Biochemist: The target is the dinitrogenase iron-molybdenum cofactor biosynthesis domain-containing protein from Thermoprotei, and the binder is a 74-residue minibinder. Here are the two starting sequences.
Target: MKVAAPVAKRGKELLLFPHFGRAPYFAFAEVEEGKVISVEVVENSYKEHEHGRGGGVLGLILSRKPECLVALGMGERAFEQLAEEGVKVYFYPSKEGEMPPFEQAIEAVVSGKLKEATEAVEAEEEHRGHHNRNEE
Starting binder: PSLPQRAAARVRALLELFKRVPKPEAERGHKAFSILLNADIRNARSPREADELIDVESRLISAYLEVLDAKDAQ

Predicted complex (target, then binder):
């Protein structure tokens, strides 16, 4: 099973990044029998593009054929495109200003602690009155 | 100046301060400012303003982590 996530680096540690399309990296964990056997970290060259960012990020992710993706949030368009391609999306709970370790998020997905999302969630979640329709 | 421009200027000043203070102080400052930026994003007047503020926060996060790494190396 391959699980993807938007991440930043803190020394040798990987942390979930709150802004899906702006993440400096995407990490792809190969999981076998409940254990992470390898992690590929790919730089996100699209993080600074104002237009077409979502398409580039989606191409980067889909080219690695992940079964699942775990994030703190993402836009509605990005969620719909991942779901359409058969990628199971999970949202990891966190407090504002916190970036959970990638390993904890992978464990939560693998152990069945998270439910597969049926709609997009923003990192701050809630409450905004409208959706940002860019491809982030 | 626009709200994102003002936020960007504050981020630059904060990052310079974070370099000079102990790691716990930088961590508290980053958390506090992230909360303020998130509120600005929630209350953005347009999708463009929200995007610009998200860019500012993303740059803050990346630079802040570099500051923490530099402190750990000392």
């Amino acid at each position: 099973m391959k699980v993807a996530a938007p991440v930043a680096k803190r020394g040798k540690e990987l942390l979930l990044f709150p802004h899906f399309g702006r993440a400096p990296y995407f990490a792809f964990a190969e999981v076998e029998e409940g254990k992470v056997i390898s992690v590929e970290v790919v730089e996100n060259s699209y993080k600074e593009h104002e237009h077409g960012r979502g398409g580039g990020v989606l191409g980067l992710i889909l080219s690695r054929k992940p079964e699942c993706l775990v994030a703190l949030g993402m836009g509605e368009r990005a969620f719909e495109q991942l779901a359409e391609e058969g990628v199971k999306v999970y949202f990891y709970p966190s407090k504002e200003g916190e970036m959970p370790p990638f390993e904890q998020a992978i464990e939560a997905v693998v152990s069945g602690k998270l439910k597969e999302a049926t709609e997009a969630v923003e990192a701050e979640e809630e409450h905004r009155g409208h959706h940002n329709r860019n491809e982030e | 100046p626009s709200l994102p421009q003002r936020a960007a200027a504050r981020v630059r000043a904060l990052l310079e301060l974070f370099k000079r203070v102990p790691k716990p102080e930088a961590e508290r400052g980053h958390k506090a400012f992230s909360i303020l930026l998130n509120a600005d994003i929630r209350n953005a007047r347009s999708p463009r303003e929200a995007d610009e503020l998200i860019d500012v926060e993303s740059r803050l996060i990346s630079a802040y982590l570099e500051v923490l790494d530099a402190k750990d190396a000392q």
How does the starting design sit?

Structural biologist: Two of its helices do the work. Helix 2 faces acidic target residues: the binder's Lys31 forms a salt bridge with the target's Glu98, Arg42 forms one with Glu96, and Asn38 packs against Glu124. Helix 3 runs over a mixed patch. There Ile61 covers the target's Phe17, Pro18 and Met99, Ser58 lies on Phe17 and Arg22, and Glu57 hydrogen-bonds to His19. Asp55 pairs with Arg22, while Asp69 and Asp72 pair with Arg10. All of this is computed, not measured: the structures are predicted, and each effect we discuss rests on how a structure prediction model scores the interface.

Biochemist: The starting design is the current lead, then. Take the middle of helix 3 first: Ile61 to Pro.

Structural biologist: Predicted affinity decreases sharply, so the lead stays as it is. Ile61 packs on the target's Phe17, Pro18 and Met99, but with Pro61 the model finds no placement it trusts. Proline fits poorly inside a helix, which probably disturbs the surface that carries the other contacts.

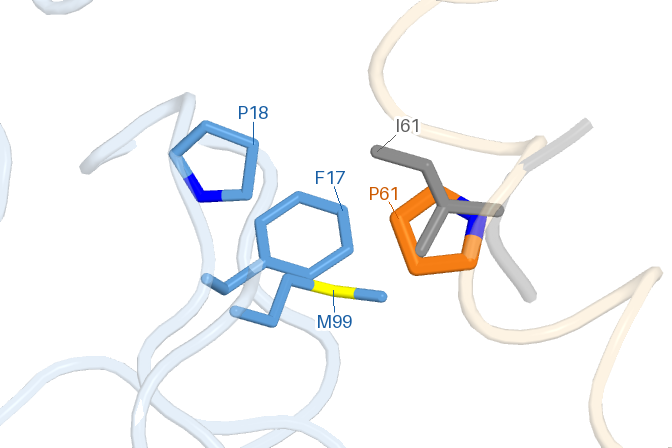
Ile61 to Pro laid onto the earlier design's pose, near the target's Phe17, Pro18 and Met99, with the old side chain gray, the new one orange and target residues blue. In every panel, a dashed line is a polar contact in that particular model; the description keeps to bonds found in a majority of the models.

Biochemist: Ala50, near the start of helix 3, has no steady contact. What does Ala50 to Arg do?

Structural biologist: It leaves predicted affinity about level, and the replacement is not carried forward. Arg50 only grazes the target's Glu125. The charges are opposite, but so slight a contact probably adds little.

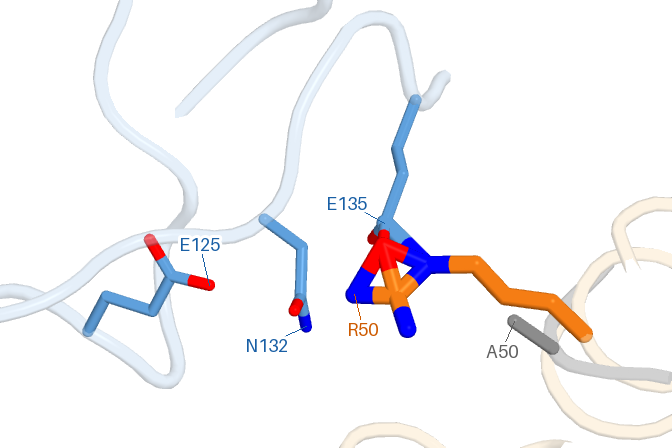
Ala50 to Arg, with the target's Glu125, Asn132 and Glu135.

Biochemist: One position along from Ile61 is Ser62, which lightly touches the target's Phe17 and Pro24. Consider Ser62 to Ile.

Structural biologist: Predicted affinity increases, and this candidate becomes the current lead. Ile62 packs firmly on both Phe17 and Pro24, where the serine made only light contact. A larger, greasy side chain likely suits those two nonpolar neighbors better. The gain comes even though Asn38 loses its packing on Glu124.

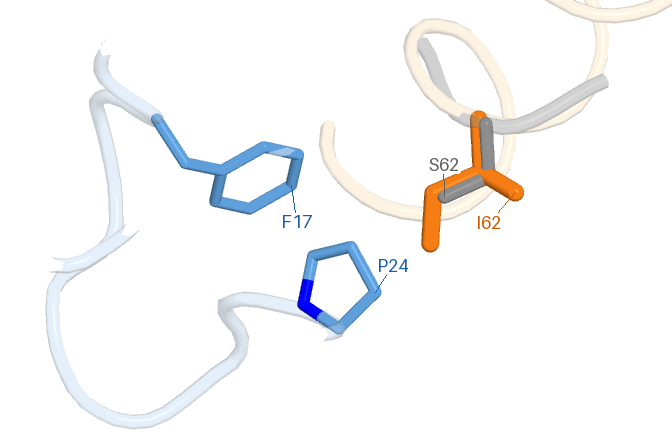
Ser62 to Ile, with the target's Phe17 and Pro24.

Biochemist: With Ile62 in place, try Ala50 to Arg again.

Structural biologist: Predicted affinity again holds steady, so the lead keeps Ala50. This time the arginine brushes the target's Glu124 instead of Glu125. It still forms no firm salt bridge, which may be why the new charge counts for little.

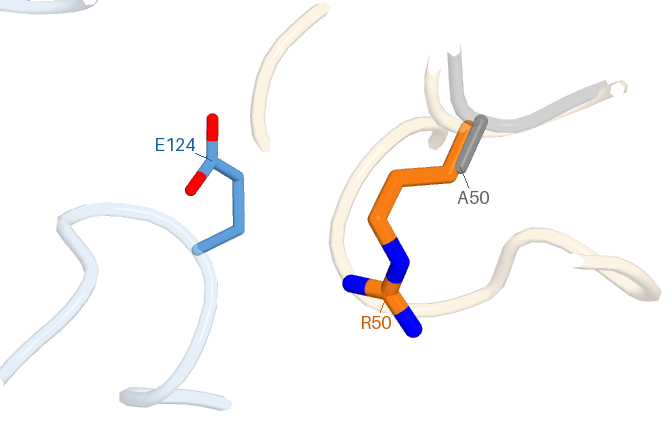
Ala50 to Arg on the lead with Ile62, with the target's Glu124.

Biochemist: The next candidate carries two replacements on helix 3: Glu57 to His and Ser58 to Ala.

Structural biologist: Together they cause a large decrease in predicted affinity, and neither is kept. In the lead, Glu57 packs on and hydrogen-bonds to the target's His19, while Ser58 lies on Phe17 and Arg22. In the candidate, the model cannot place either new side chain reliably. The pair doesn't show which replacement does the harm, and the contacts don't explain it.

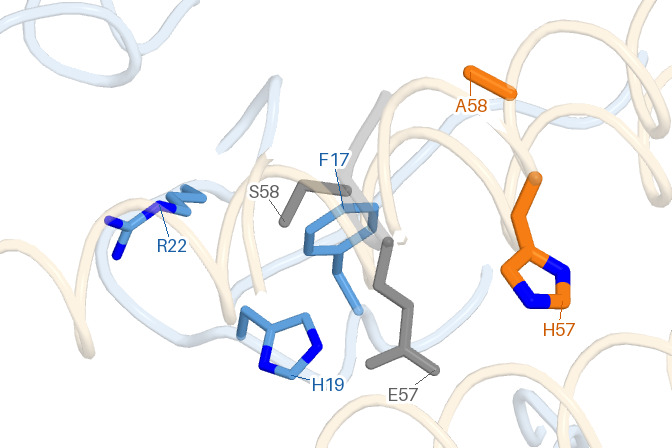
Glu57 to His and Ser58 to Ala laid onto the earlier design's pose, with the target's Phe17, His19 and Arg22.

Biochemist: What about Ala63 to Gly, also on helix 3 but without a steady target contact?

Structural biologist: Predicted affinity decreases sharply here too, and the lead is unchanged. No direct contact is there to be lost, yet the binder's predicted placement becomes unreliable. Glycine makes helices more flexible, so a less stable helix 3 is a plausible cause, though the contacts cannot confirm it.

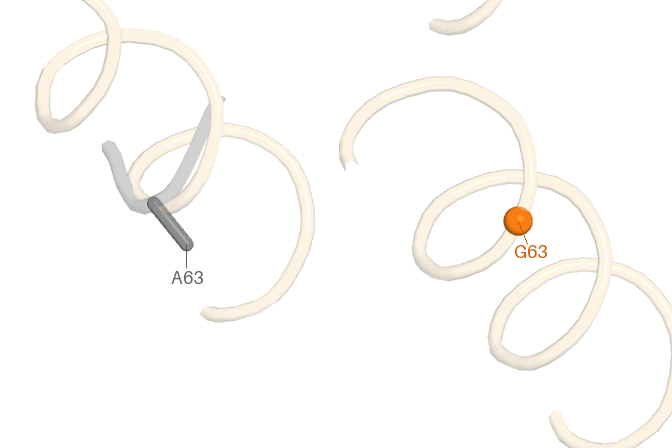
Ala63 to Gly laid onto the earlier design's pose, with no target residue close enough to be drawn.

Biochemist: Now a candidate that pairs Ala50 to Arg with Glu57 to His.

Structural biologist: Predicted affinity increases, and both replacements join Ile62 in the current lead. Arg50 now forms a salt bridge with the target's Glu124. His57 keeps the packing and the hydrogen bond to His19 that Glu57 had. On helix 2, Asn38 gains a hydrogen bond to Glu96 and packs on Glu124 again, and Ile35 packs on Glu96. Arg50 alone changed nothing on this same background, so the gain seems to need His57, perhaps in combination.

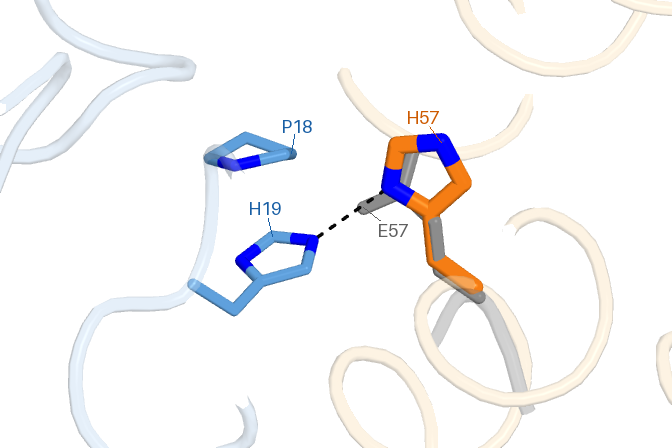
Glu57 to His, with the target's Pro18 and His19.

Biochemist: Toward the far end of helix 3, Leu68 packs on the target's Arg10. Suppose it becomes acidic: Leu68 to Glu.

Structural biologist: There is no real change in predicted affinity, and Leu68 stays. Glu68 has no steady contact with Arg10 despite its opposite charge, and the neighboring Asp69 loses its salt bridge to the same arginine. Perhaps the end of this helix tolerates some rearrangement.

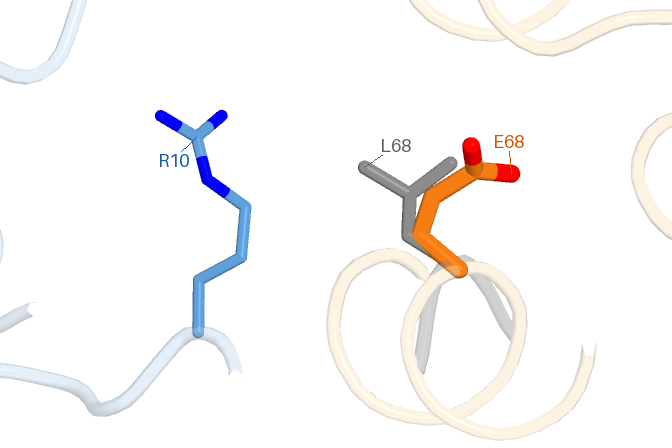
Leu68 to Glu, with the target's Arg10.

Biochemist: Next, one replacement on each helix: Ile35 to Gln and Asp55 to Asn.

Structural biologist: Predicted affinity stays about where it was, and the lead is retained. Gln35 still packs on the target's Glu96. Asn55 keeps its packing on Arg22 but has a hydrogen bond in place of Asp55's salt bridge. Arg42 also loses its hydrogen bond to the backbone of Glu124. Polar contact may be enough at Arg22, though with two replacements, opposing effects could cancel.

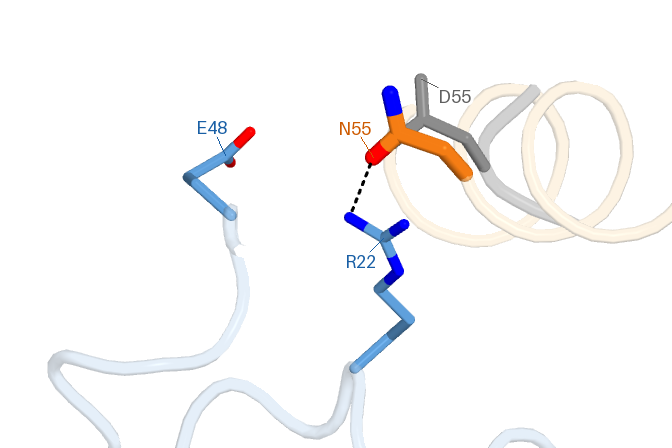
Asp55 to Asn, with the target's Arg22 and Glu48.

Biochemist: Return to Ser58, on the target's Phe17 and Arg22. What about Ser58 to Leu by itself?

Structural biologist: That brings a large decrease in predicted affinity, so Ser58 remains. Leu58 still packs on Phe17 and Arg22, but Ile62 loses its packing on Phe17, Asp55 no longer packs on Arg22, and Asp69 loses its salt bridge to Arg10. The bulkier side chain probably crowds a tight spot and pushes its neighbors off their contacts.

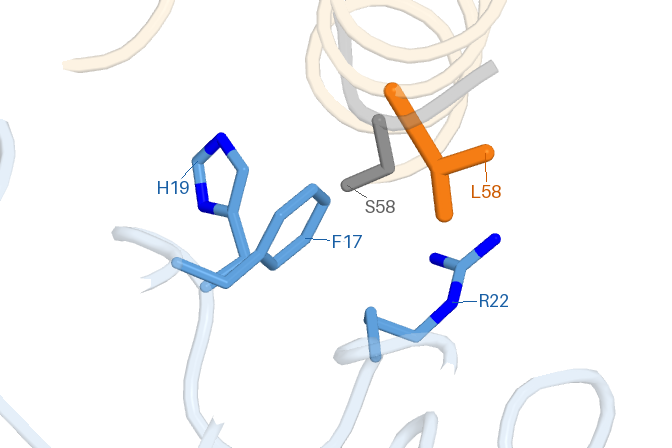
Ser58 to Leu, with the target's Phe17, His19 and Arg22.

Biochemist: And the shorter acid at the other end of the helix, Leu68 to Asp?

Structural biologist: Predicted affinity is essentially unmoved, as with Glu68, and the lead keeps its leucine. Asp68 only skims the target's Arg10, and Asp69 again loses its salt bridge there. Neither acid replaces the leucine's packing with a firm charge pair, which may be why neither brings a gain.

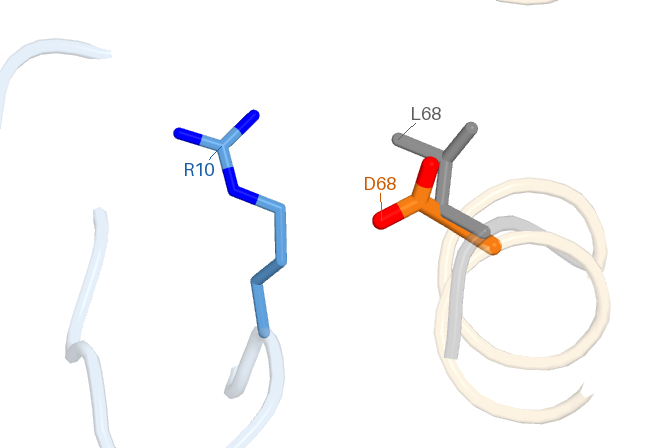
Leu68 to Asp, with the target's Arg10.

Biochemist: Another pair on helix 3: Ile61 to Phe and Asp72 to Asn.

Structural biologist: Predicted affinity decreases greatly, and the lead keeps both original residues. Phe61 still covers the target's Phe17, Pro18 and Met99, and reaches Gly97 as well. Asn72 loses Asp72's salt bridge to Arg10, as expected when the negative charge goes. That lost pairing may contribute, but the larger ring at 61 could matter too, and this candidate can't separate them.

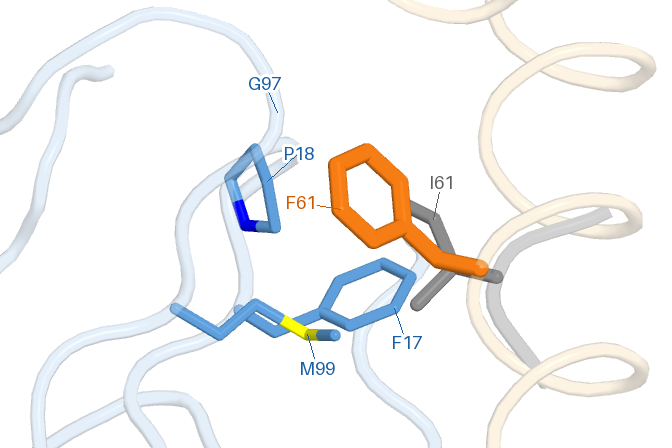
Ile61 to Phe, with the target's Phe17, Pro18, Gly97 and Met99.

Biochemist: Then Arg48 to His, at a position with no steady target contact, together with Leu68 to Pro.

Structural biologist: Predicted affinity falls by a large margin, and the lead stands. His48 makes no steady contact either, and Pro68 loses the packing on the target's Arg10. Helix 2 suffers as well: Lys31 loses its salt bridge to Glu98, and Ile35 its packing on Glu96. Since Glu68 and Asp68 were tolerated, proline's poor fit in a helix is the likelier culprit, although His48 isn't cleared.

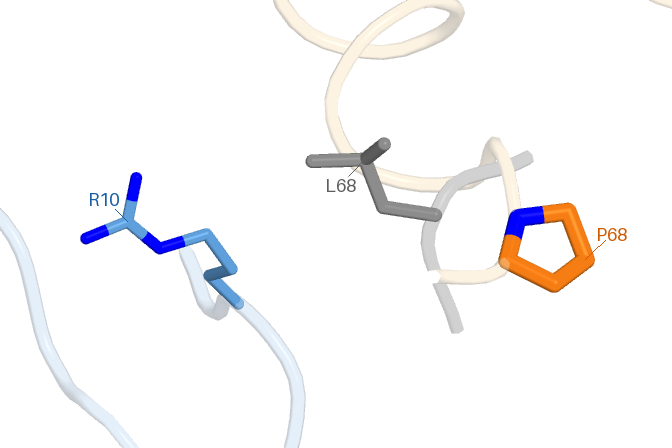
Leu68 to Pro, with the target's Arg10.

Biochemist: On helix 2, His30 lightly touches the target's Gly97 and Met99. Consider His30 to Phe.

Structural biologist: Predicted affinity is much the same, so His30 stays. Phe30 packs more fully on both residues, as a greasier ring might. Yet the extra contact earns no clear benefit, and the contacts don't say why.

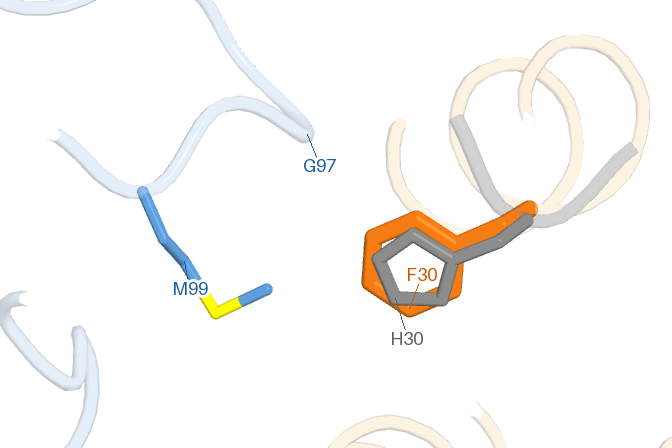
His30 to Phe, with the target's Gly97 and Met99.

Biochemist: Back on helix 3, a double: Arg50 to Val and Leu65 to Glu.

Structural biologist: The pair produces a steep decrease in predicted affinity and is dropped. Arg50 had its salt bridge with the target's Glu124, and Leu65 packed on Arg10 and Met99. Neither new residue gets a dependable placement. Putting a charge where a greasy side chain met Met99 is a plausible cause, but the two replacements aren't separated here.

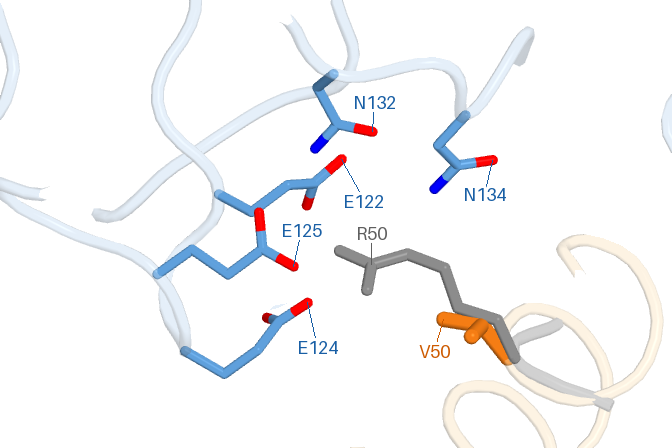
Arg50 to Val laid onto the earlier design's pose, with the target's Glu122, Glu124, Glu125, Asn132 and Asn134.

Biochemist: A gentler one on helix 2: Ile41 to Val, where the isoleucine packs on the target's Glu124.

Structural biologist: Predicted affinity barely differs, and Ile41 is kept. Val41 still packs on Glu124, while Asp55 loses its packing on Arg22. The two side chains are close in size and equally nonpolar, which fits the flat result.

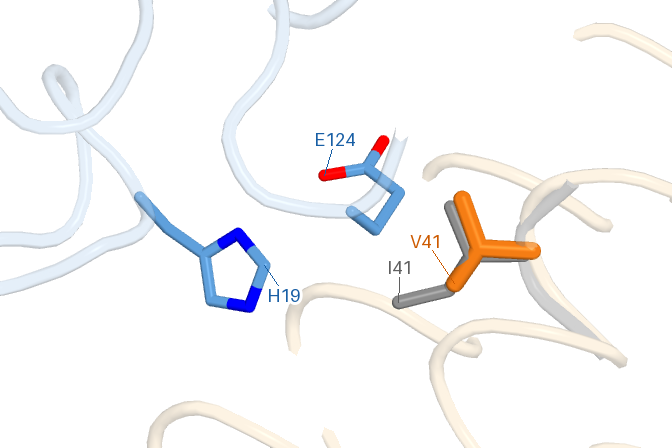
Ile41 to Val, with the target's His19 and Glu124.

Biochemist: Now two basic residues at once: Ile35 to Arg and His57 to Lys.

Structural biologist: Predicted affinity decreases, plainly though not drastically, and the lead holds. Arg35 loses the packing on the target's Glu96 without gaining a steady contact. Lys57 still packs on His19 but loses the hydrogen bond. The whole binder shifts, costing Lys31 its salt bridge to Glu98, while Asn38 and Ile41 leave Glu124. The added positive charge may favor a different placement, but which replacement drives the shift is unclear.

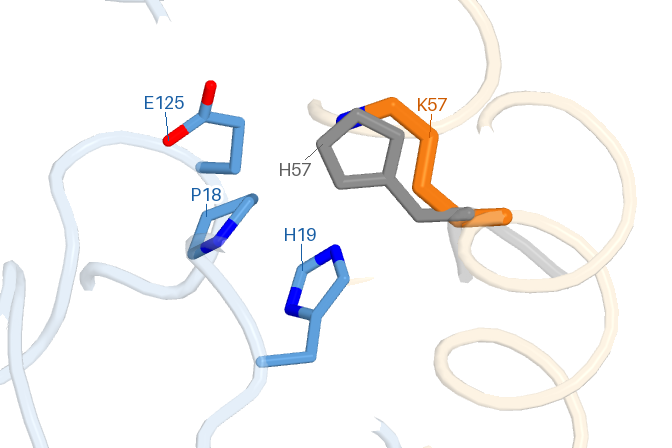
His57 to Lys, with the target's Pro18, His19 and Glu125.

Biochemist: How much does the charge at position 50 matter? Take Arg50 to Gln.

Structural biologist: Very little, it seems: predicted affinity is practically unchanged, and Arg50 stays in the lead. Gln50 has no steady target contact, so the salt bridge to Glu124 is gone, along with Ile41's packing on that residue. That bridge may be worth little because the site is already well held elsewhere.

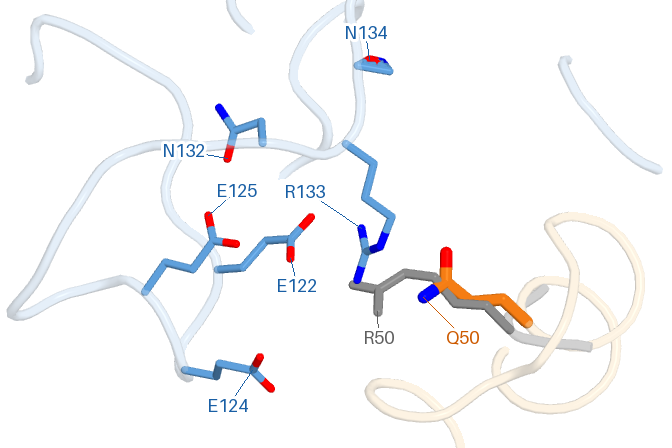
Arg50 to Gln, with the target's Glu122, Glu124, Glu125, Asn132, Arg133 and Asn134.

Biochemist: One more double: Asn38 to His on helix 2, with Arg50 to Ser on helix 3.

Structural biologist: Predicted affinity shows no meaningful shift, and the lead is not replaced. His38 still packs on the target's Glu96, but loses Asn38's hydrogen bond there and its packing on Glu124. Ser50 makes no steady contact, and Arg42 loses its hydrogen bond to the backbone of Glu124. The remaining contacts may compensate, though the model doesn't show how.

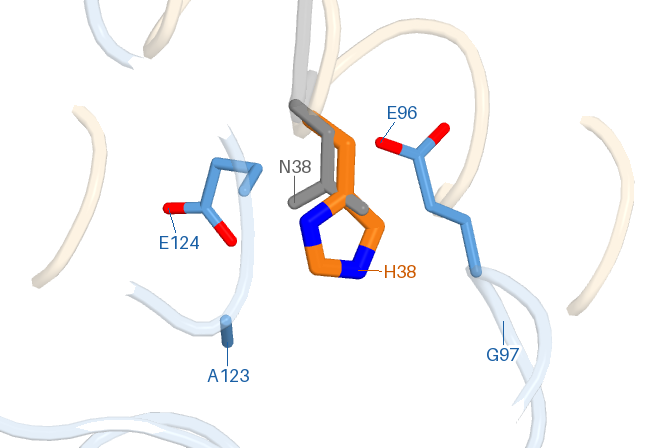
Asn38 to His, with the target's Glu96, Gly97, Ala123 and Glu124.

Biochemist: Which design is the overall best, then?

Structural biologist: It is the lead carrying Ala50 to Arg, Glu57 to His and Ser62 to Ile. Its predicted affinity is far above that of the starting design, and its modelled interface is confident. Whether it binds in reality is unknown.
Final binder: PSLPQRAAARVRALLELFKRVPKPEAERGHKAFSILLNADIRNARSPRERDELIDVHSRLIIAYLEVLDAKDAQ

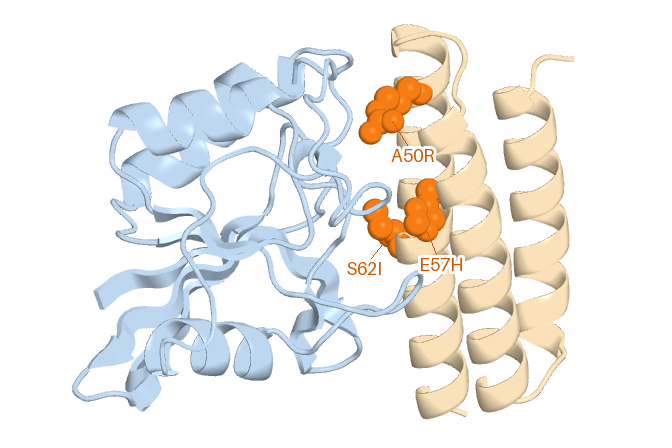
The whole final complex, with the target pale blue, the binder pale orange, and the side chains that differ from the start shown as orange spheres.

Biochemist: What does this target want from a binder?

Structural biologist: The predictions favor an intact helix 3 with a greasy stripe. Isoleucine at 62 suits the target's Phe17 and Pro24, and is the clearest single gain. Ile61 and Leu65 cover Met99 and are best kept, though the evidence on phenylalanine at 61 and glutamate at 65 comes from doubles. Position 58 wants to stay small: leucine costs a lot, and alanine is unproven because it was tried only alongside His57.

At 57, facing the target's His19, histidine is favored, with the caution that its gain came together with Arg50. Lysine there looks less suitable, again from a double. Arg50 itself appears optional, since glutamine does as well.

Around the target's Arg10 and Arg22, acidic side chains are the natural match. Asn55 was tolerated alongside Gln35, while the loss of Asp72 remains tangled with Phe61. Position 68 accepts leucine or an acid. Facing Glu96, Glu98 and Glu124, the lead uses Lys31 and Arg42 for charge pairing, with Asn38 and Ile41 packing alongside. Neither basic residue was replaced, so their importance is inferred from contacts alone. Small changes at 30 and 41 matter little.

The main thing to avoid is proline within helix 3. Glycine at 63 is also predicted to be costly, even though that position never touches the target, so the helix itself deserves as much care as the residues it presents.